The binder, a nanobody, covers a mostly helical surface of a Roadblock/LAMTOR2 domain-containing protein from Thermotogae. Leucines and valines from two helices form a hydrophobic patch there, bordered by histidines and charged side chains.

Target sequence: MDKLNRDKLESIATKVESLGEDVGLLLRLADTNGRSYGSPLPAEIPELIIALAKSTRSRSSTTIGKDMVYALPVFIEGETLIVIIYGEVREDHSFRLIKHVLERSMV

Starting nanobody: DVQLQASGGGSVQAGGSLRLSCVASQNPSSFNYLGWYRQVPGSQRERVALIAEDIAIYAGSVEGRFTISRDNAKNSIYLQMNNLKPEDSAVYYCRAMSWNEYWGQGTQVTVSS

Co-folded model of the target and the binder:
Amino acid sequence: MDKLNRDKLESIATKVESLGEDVGLLLRLADTNGRSYGSPLPAEIPELIIALAKSTRSRSSTTIGKDMVYALPVFIEGETLIVIIYGEVREDHSFRLIKHVLERSMV
Amino acid sequence: DVQLQASGGGSVQAGGSLRLSCVASQNPSSFNYLGWYRQVPGSQRERVALIAEDIAIYAGSVEGRFTISRDNAKNSIYLQMNNLKPEDSAVYYCRAMSWNEYWGQGTQVTVSS
Repeated sequence: MDKLNRDKLESIATKVESLGEDVGLLLRLADTNGRSYGSPLPAEIPELIIALAKSTRSRSSTTIGKDMVYALPVFIEGETLIVIIYGEVREDHSFRLIKHVLERSMV
Repeated sequence: DVQLQASGGGSVQAGGSLRLSCVASQNPSSFNYLGWYRQVPGSQRERVALIAEDIAIYAGSVEGRFTISRDNAKNSIYLQMNNLKPEDSAVYYCRAMSWNEYWGQGTQVTVSS
């Protein structure tokens, strides 16, 4: 079973950030240990929302100041990764679209 | 290499409907996601709708009036535009996203009051 190396993770992060531009949300890639890839996080997030997303296999959320932040688990090439979403998401369709696109993207 | 051919634009009175079509040179299911964008002269292109499989999202200004869809057997992507308003007047572009992005040539929509 192939593990995602750093080069693949950085490539995935580029795709995540590009998808964010298209859906109108700021997206970043992290692993379940909270290590981020690609562009820097605009704000540090609590480890708790990543841990909750990992343990529940469901998105978790919090606020940082006035802003919503979500941790969305995605399963890519046999590994669980976390998409961090900065901004208000008004419809579940955005989460479903993001998850579908990233999980169906093949390396 | 991927080619997209957009059509279906035209002139219509406010409140009317148009259906845009975009024919791709390959099966739309081979792309990560597809979309329709629009642009008026002097402005940036803006997202109108995106679709991935059967999941669609829309710009707030068109939600409830526009529907994106596809017909993989005809290699086609559609935008059904109902209850058109003058502010919907623009050149509409279809887009397909994979490793690369691909754009159609655009089709003009003009909505008169």

Numbering is sequential along each chain and follows no antibody scheme. At the start, binder residues Y33, L50, A52, I55 and I57 cover the patch formed by target L19, V23, L97 and V101, while binder Y33, Y37, R47 and R95 make polar contacts with target D22. All structures and outcomes described here are computed predictions, and none has been checked by experiment. Each mutant is built on, and compared with, the best design so far, called the parent.

## Y33E/A52P/I57L

Y33E/A52P/I57L ranks far lower than the starting design. In the parent, binder Y33 hydrogen-bonds to target D22, and A52 and I57 rest against target L97. The mutant cannot be placed reliably, so its contacts are unknown. Repulsion between E33 and target D22 is plausible, but the three effects cannot be separated.

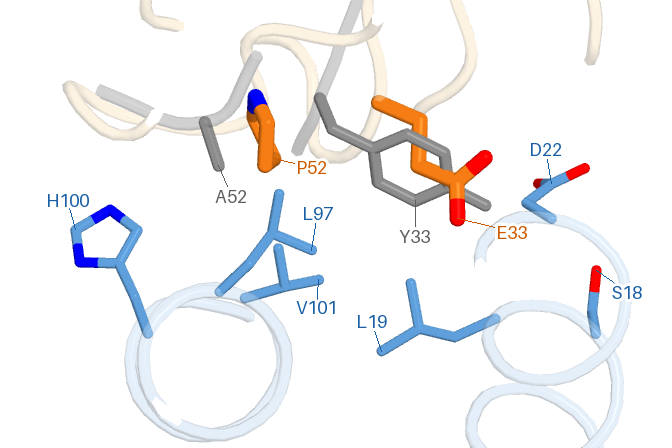
Y33E and A52P laid onto the parent's pose near target L19, D22 and L97, with old side chains gray, new ones orange and target residues blue. Throughout, dashed lines are the polar contacts of just the one model drawn; the text goes by what most predictions agree on, which may be fewer bonds.

## W99D

W99D is predicted to boost binding. The CDR3 tryptophan lies against target K15, whereas aspartate forms a salt bridge with it. A complementary charge seems to suit this lysine better than a large ring. The mutant becomes the parent.

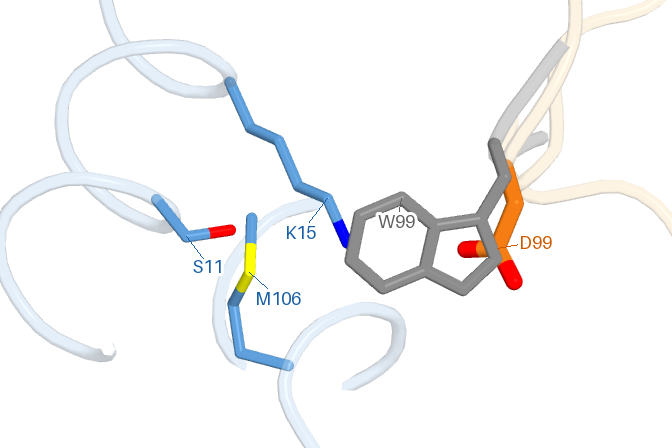
W99D with target S11, K15 and M106.

## N32R/L50Y/I57Y

The calculation strongly disfavors N32R/L50Y/I57Y. Binder N32 ordinarily touches target S105, while L50 and I57 in CDR2 both meet target V23. No dependable binding geometry emerges for the mutant, perhaps because two tyrosines overfill the space around that valine.

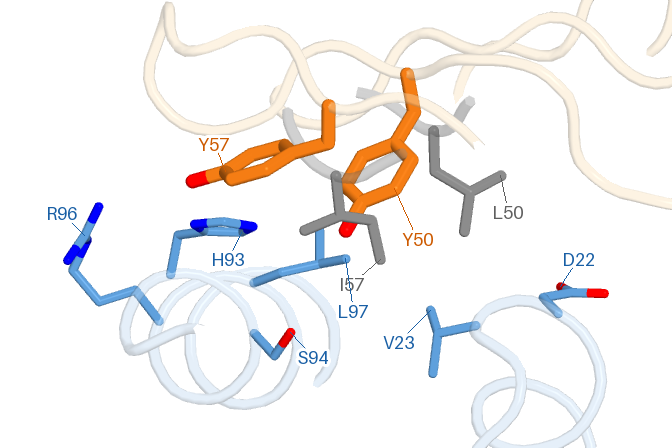
I57Y and L50Y near target D22, V23, H93 and L97.

## Y33W/E53S

Predicted binding is greatly reduced by Y33W/E53S. In CDR1, tryptophan still touches target D22 and V101 but loses the D22 hydrogen bond and the L19 contact. In CDR2, serine stays against target H100 but gives up the salt bridge that E53 makes to target R104 in this parent. Either mutation could contribute.

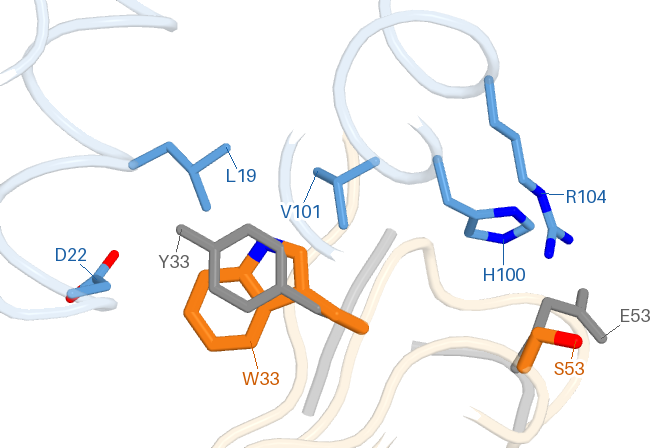
Y33W and E53S with target L19, D22, H100, V101 and R104.

## I55L

I55L ranks lower than the parent. This CDR2 isoleucine spans target H93, R96, L97 and H100, while leucine retains only R96 and L97. Since the side chains are isomers, shape probably accounts for the difference.

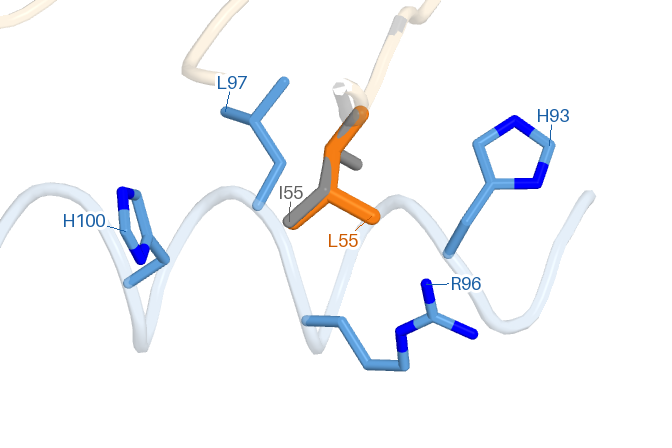
I55L against target H93, R96, L97 and H100.

## Y33F

Y33F is predicted to destabilize the complex. The ring keeps its contacts with target L19, D22 and V101, but without the hydroxyl it cannot hydrogen-bond to D22. This single mutation suggests that the polar contact adds something beyond the packing of the ring.

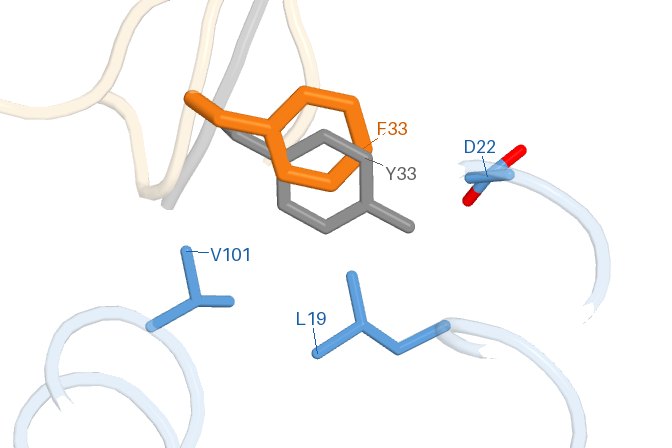
Y33F beside target L19, D22 and V101.

## Y33W/L50W/D54N

Y33W/L50W/D54N falls far below the parent in rank. Binder Y33 and L50 both adjoin target D22 in the parent, and D54 only grazes target R96. The mutant's placement is uncertain, so crowding by two tryptophans around D22 remains a conjecture.

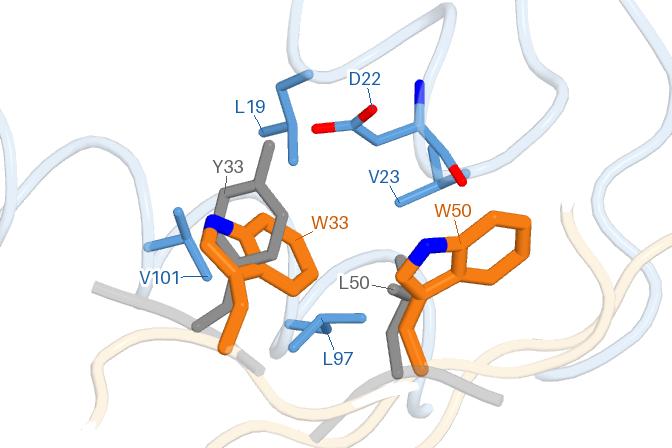
Y33W and L50W near target L19, D22, V23, L97 and V101.

## S29E/F31Y/L50Y

S29E/F31Y/L50Y is predicted to diminish binding sharply. In the parent's CDR1, S29 makes a backbone hydrogen bond to target R104, which F31 also brushes. Like the earlier mutants with an aromatic residue at binder position 50, this one has no reliable pose. A ring may fit poorly against target D22 and V23, although none of these mutants isolates it.

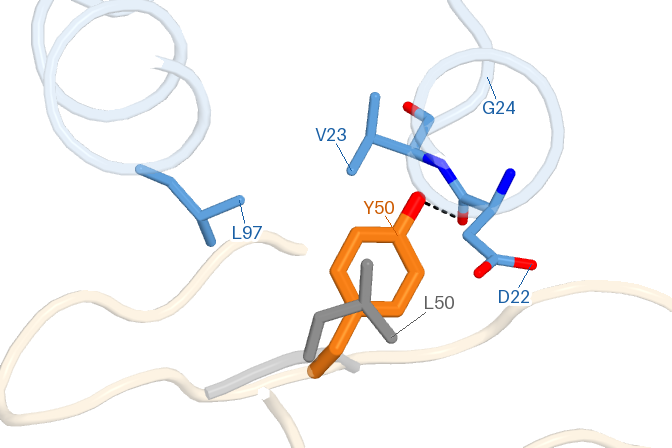
L50Y with target D22, V23, G24 and L97.

## S29A/Y33R

Predicted binding is essentially unchanged by S29A/Y33R. Alanine preserves the backbone bond to target R104. Arginine keeps target L19, loses V101 and replaces the hydrogen bond to D22 with a salt bridge. Elsewhere, binder L50 shifts from target V23 to L97, and binder E53 loses its bridge to R104. Gains and losses appear to cancel, and the parent is retained.

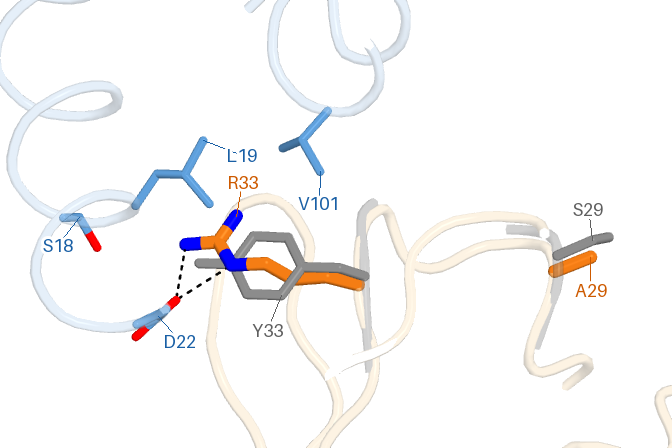
Y33R and S29A, shown with target S18, L19, D22 and V101.

## Y33R/I55F/I57Y

Y33R/I55F/I57Y is heavily disfavored by the calculation. Both parent isoleucines sit against target H93 and L97, while the mutant yields no trustworthy contacts. Because Y33R is tolerated alongside S29A, the two aromatic replacements are the likelier cause.

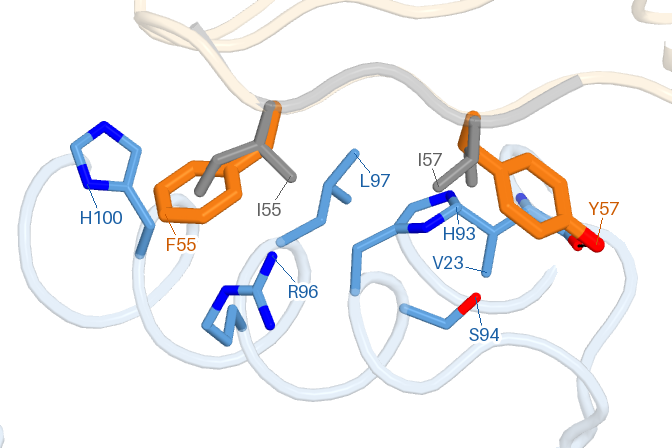
I57Y and I55F near target V23, H93, R96, L97 and H100.

## L34M

L34M ranks about level with the parent and is not carried forward. Neither side chain makes a persistent target contact from this CDR1 position, which fits the neutral result.

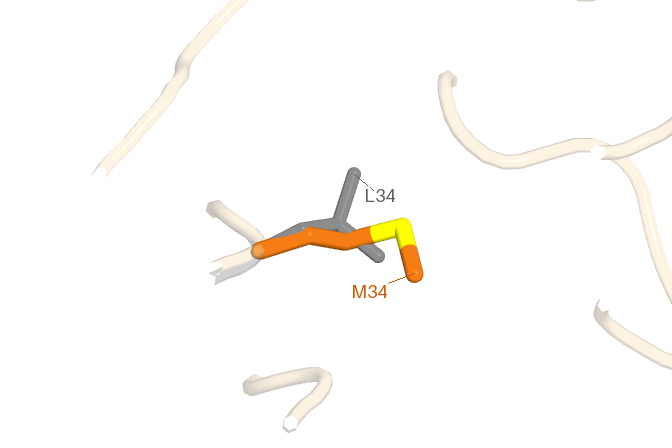
L34M, with no target residue close enough to be drawn.

## I55V

With I55V, predicted binding is reduced. The shorter valine still meets target H93, R96 and L97 but no longer reaches H100. Leucine loses that histidine too, suggesting that isoleucine's combination of length and branching matters here.

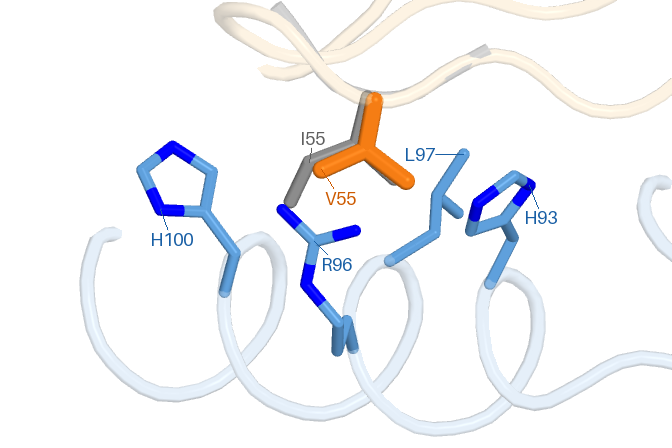
I55V against target H93, R96, L97 and H100.

## E53D/I57L/D99G

E53D/I57L/D99G ranks lower. Leucine keeps the contacts of I57 and adds target S94. However, the shorter D53 loses the salt bridge to target R104, and G99 loses the one to target K15. The missing charge pairs are a reasonable explanation, though a cost from leucine cannot be excluded.

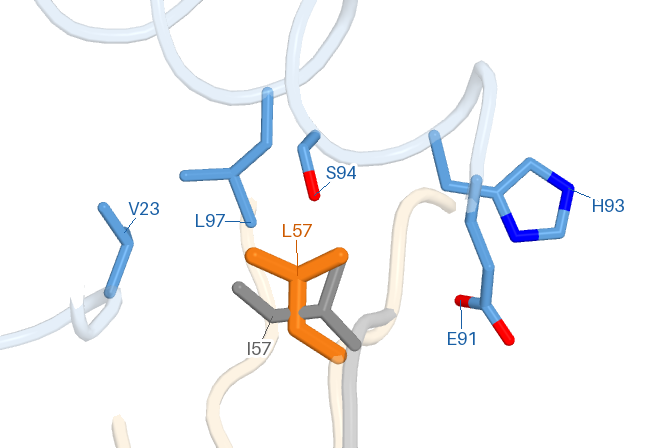
I57L among target V23, E91, H93, S94 and L97.

## I57W

I57W is predicted to destabilize the complex severely. Tryptophan keeps target V23 but loses H93 and L97. Its binder neighbors also lose contacts, L50 with target V23 and A52 with target L97, as though the bulky ring props CDR2 away from the hydrophobic patch.

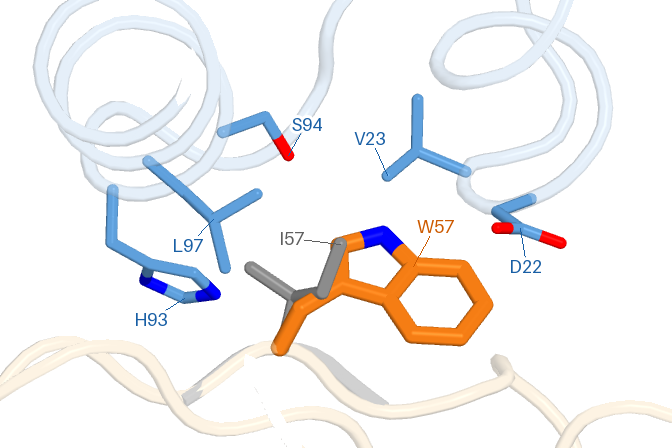
I57W with target D22, V23, H93 and L97.

## S29N/M97K

S29N/M97K is favored by the calculation and becomes the parent. Asparagine retains the backbone bond to target R104. In CDR3, M97 has no lasting target contact, while lysine lightly touches target S18 and D22. A positive charge near D22 may help, but such small contact changes do not clearly explain the gain.

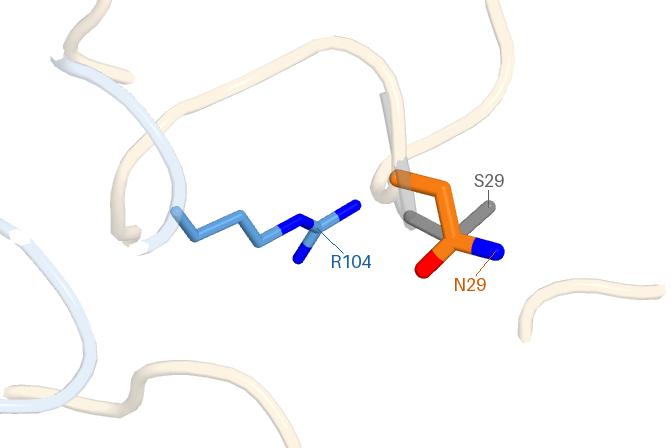
S29N beside target R104.

## N32D/E53G/A56G

Predicted binding is improved by N32D/E53G/A56G, and all three mutations are carried forward. Binder position 32 exchanges its contact with target S105 for a salt bridge to K15. G53 gives up the bridge to target R104 but makes a backbone hydrogen bond to H100, and binder F31 gains a backbone bond to R104. G56, like alanine, only skims target H93. The new bonds may outweigh the lost bridge, though no single mutation can be credited.

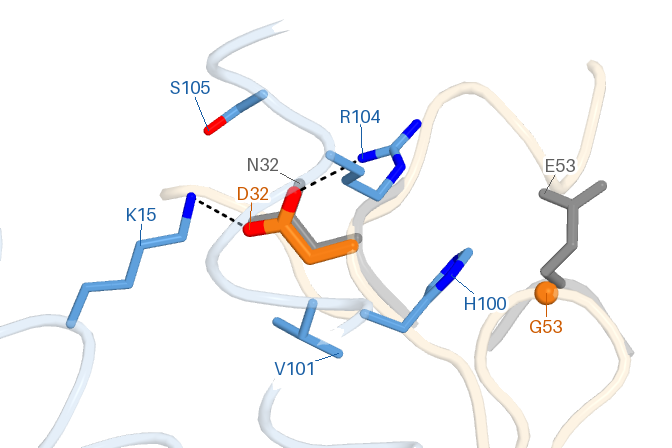
N32D and E53G with target K15, H100, R104 and S105.

## Y33K/I51E

Y33K/I51E ranks far lower than the parent. K33 keeps the tyrosine's neighbors and forms a salt bridge to target D22, while binder K97 gains bonds to target S18 and D22. Binder I55 loses target H100, and position 51 remains in marginal contact with target L97. These contacts do not explain so large a drop. One possibility is that glutamate disturbs CDR2 from a position that usually faces into the nanobody.

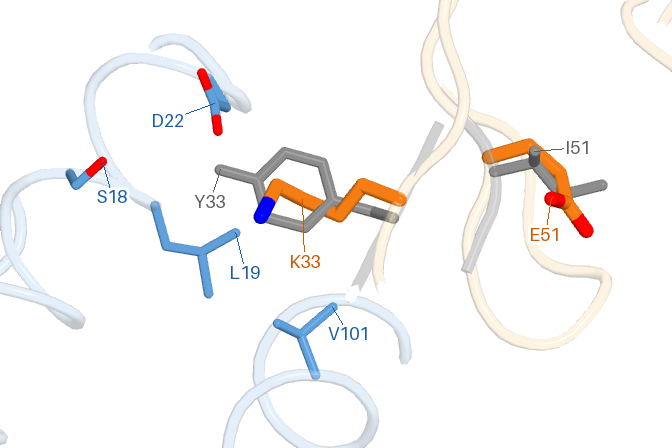
Y33K and I51E, shown with target S18, L19, D22 and V101.

## The resulting design

The best design carries S29N/N32D/E53G/A56G/M97K/W99D. It ranks far higher than the starting nanobody, and its interface is predicted with confidence.

Final nanobody: DVQLQASGGGSVQAGGSLRLSCVASQNPNSFDYLGWYRQVPGSQRERVALIAGDIGIYAGSVEGRFTISRDNAKNSIYLQMNNLKPEDSAVYYCRAKSDNEYWGQGTQVTVSS

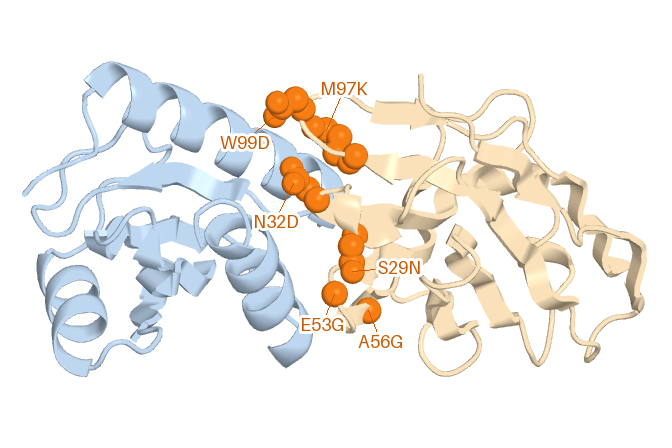
The whole final complex, with the target pale blue, the binder pale orange and side chains that differ from the start as orange spheres.

The predictions favor a binder that covers target V23 and L97 with compact aliphatic side chains, here L50, A52, I55 and I57. Isoleucine outperforms leucine and valine at position 55. Target D22 is best met by hydrogen-bond donors and positive charge, supplied by binder Y33, R47 and R95. At position 33, tyrosine is preferred to phenylalanine, and arginine is tolerated in one combination.

The predicted gains come from around this core. They favor an acidic residue within reach of target K15, shown on its own by binder D99 and supplied in the final interface by D32. The best design also meets target H100 and R104 through backbone hydrogen bonds from binder G53, N29 and F31, although the mutations there are assessed only in groups.

The changes to avoid are those that remove the polar bond from binder position 33 to target D22, reshape I55, or add bulk over the hydrophobic patch. Every mutant with an aromatic residue at binder position 50, 55 or 57 ranks far lower, with I57W giving the direct evidence.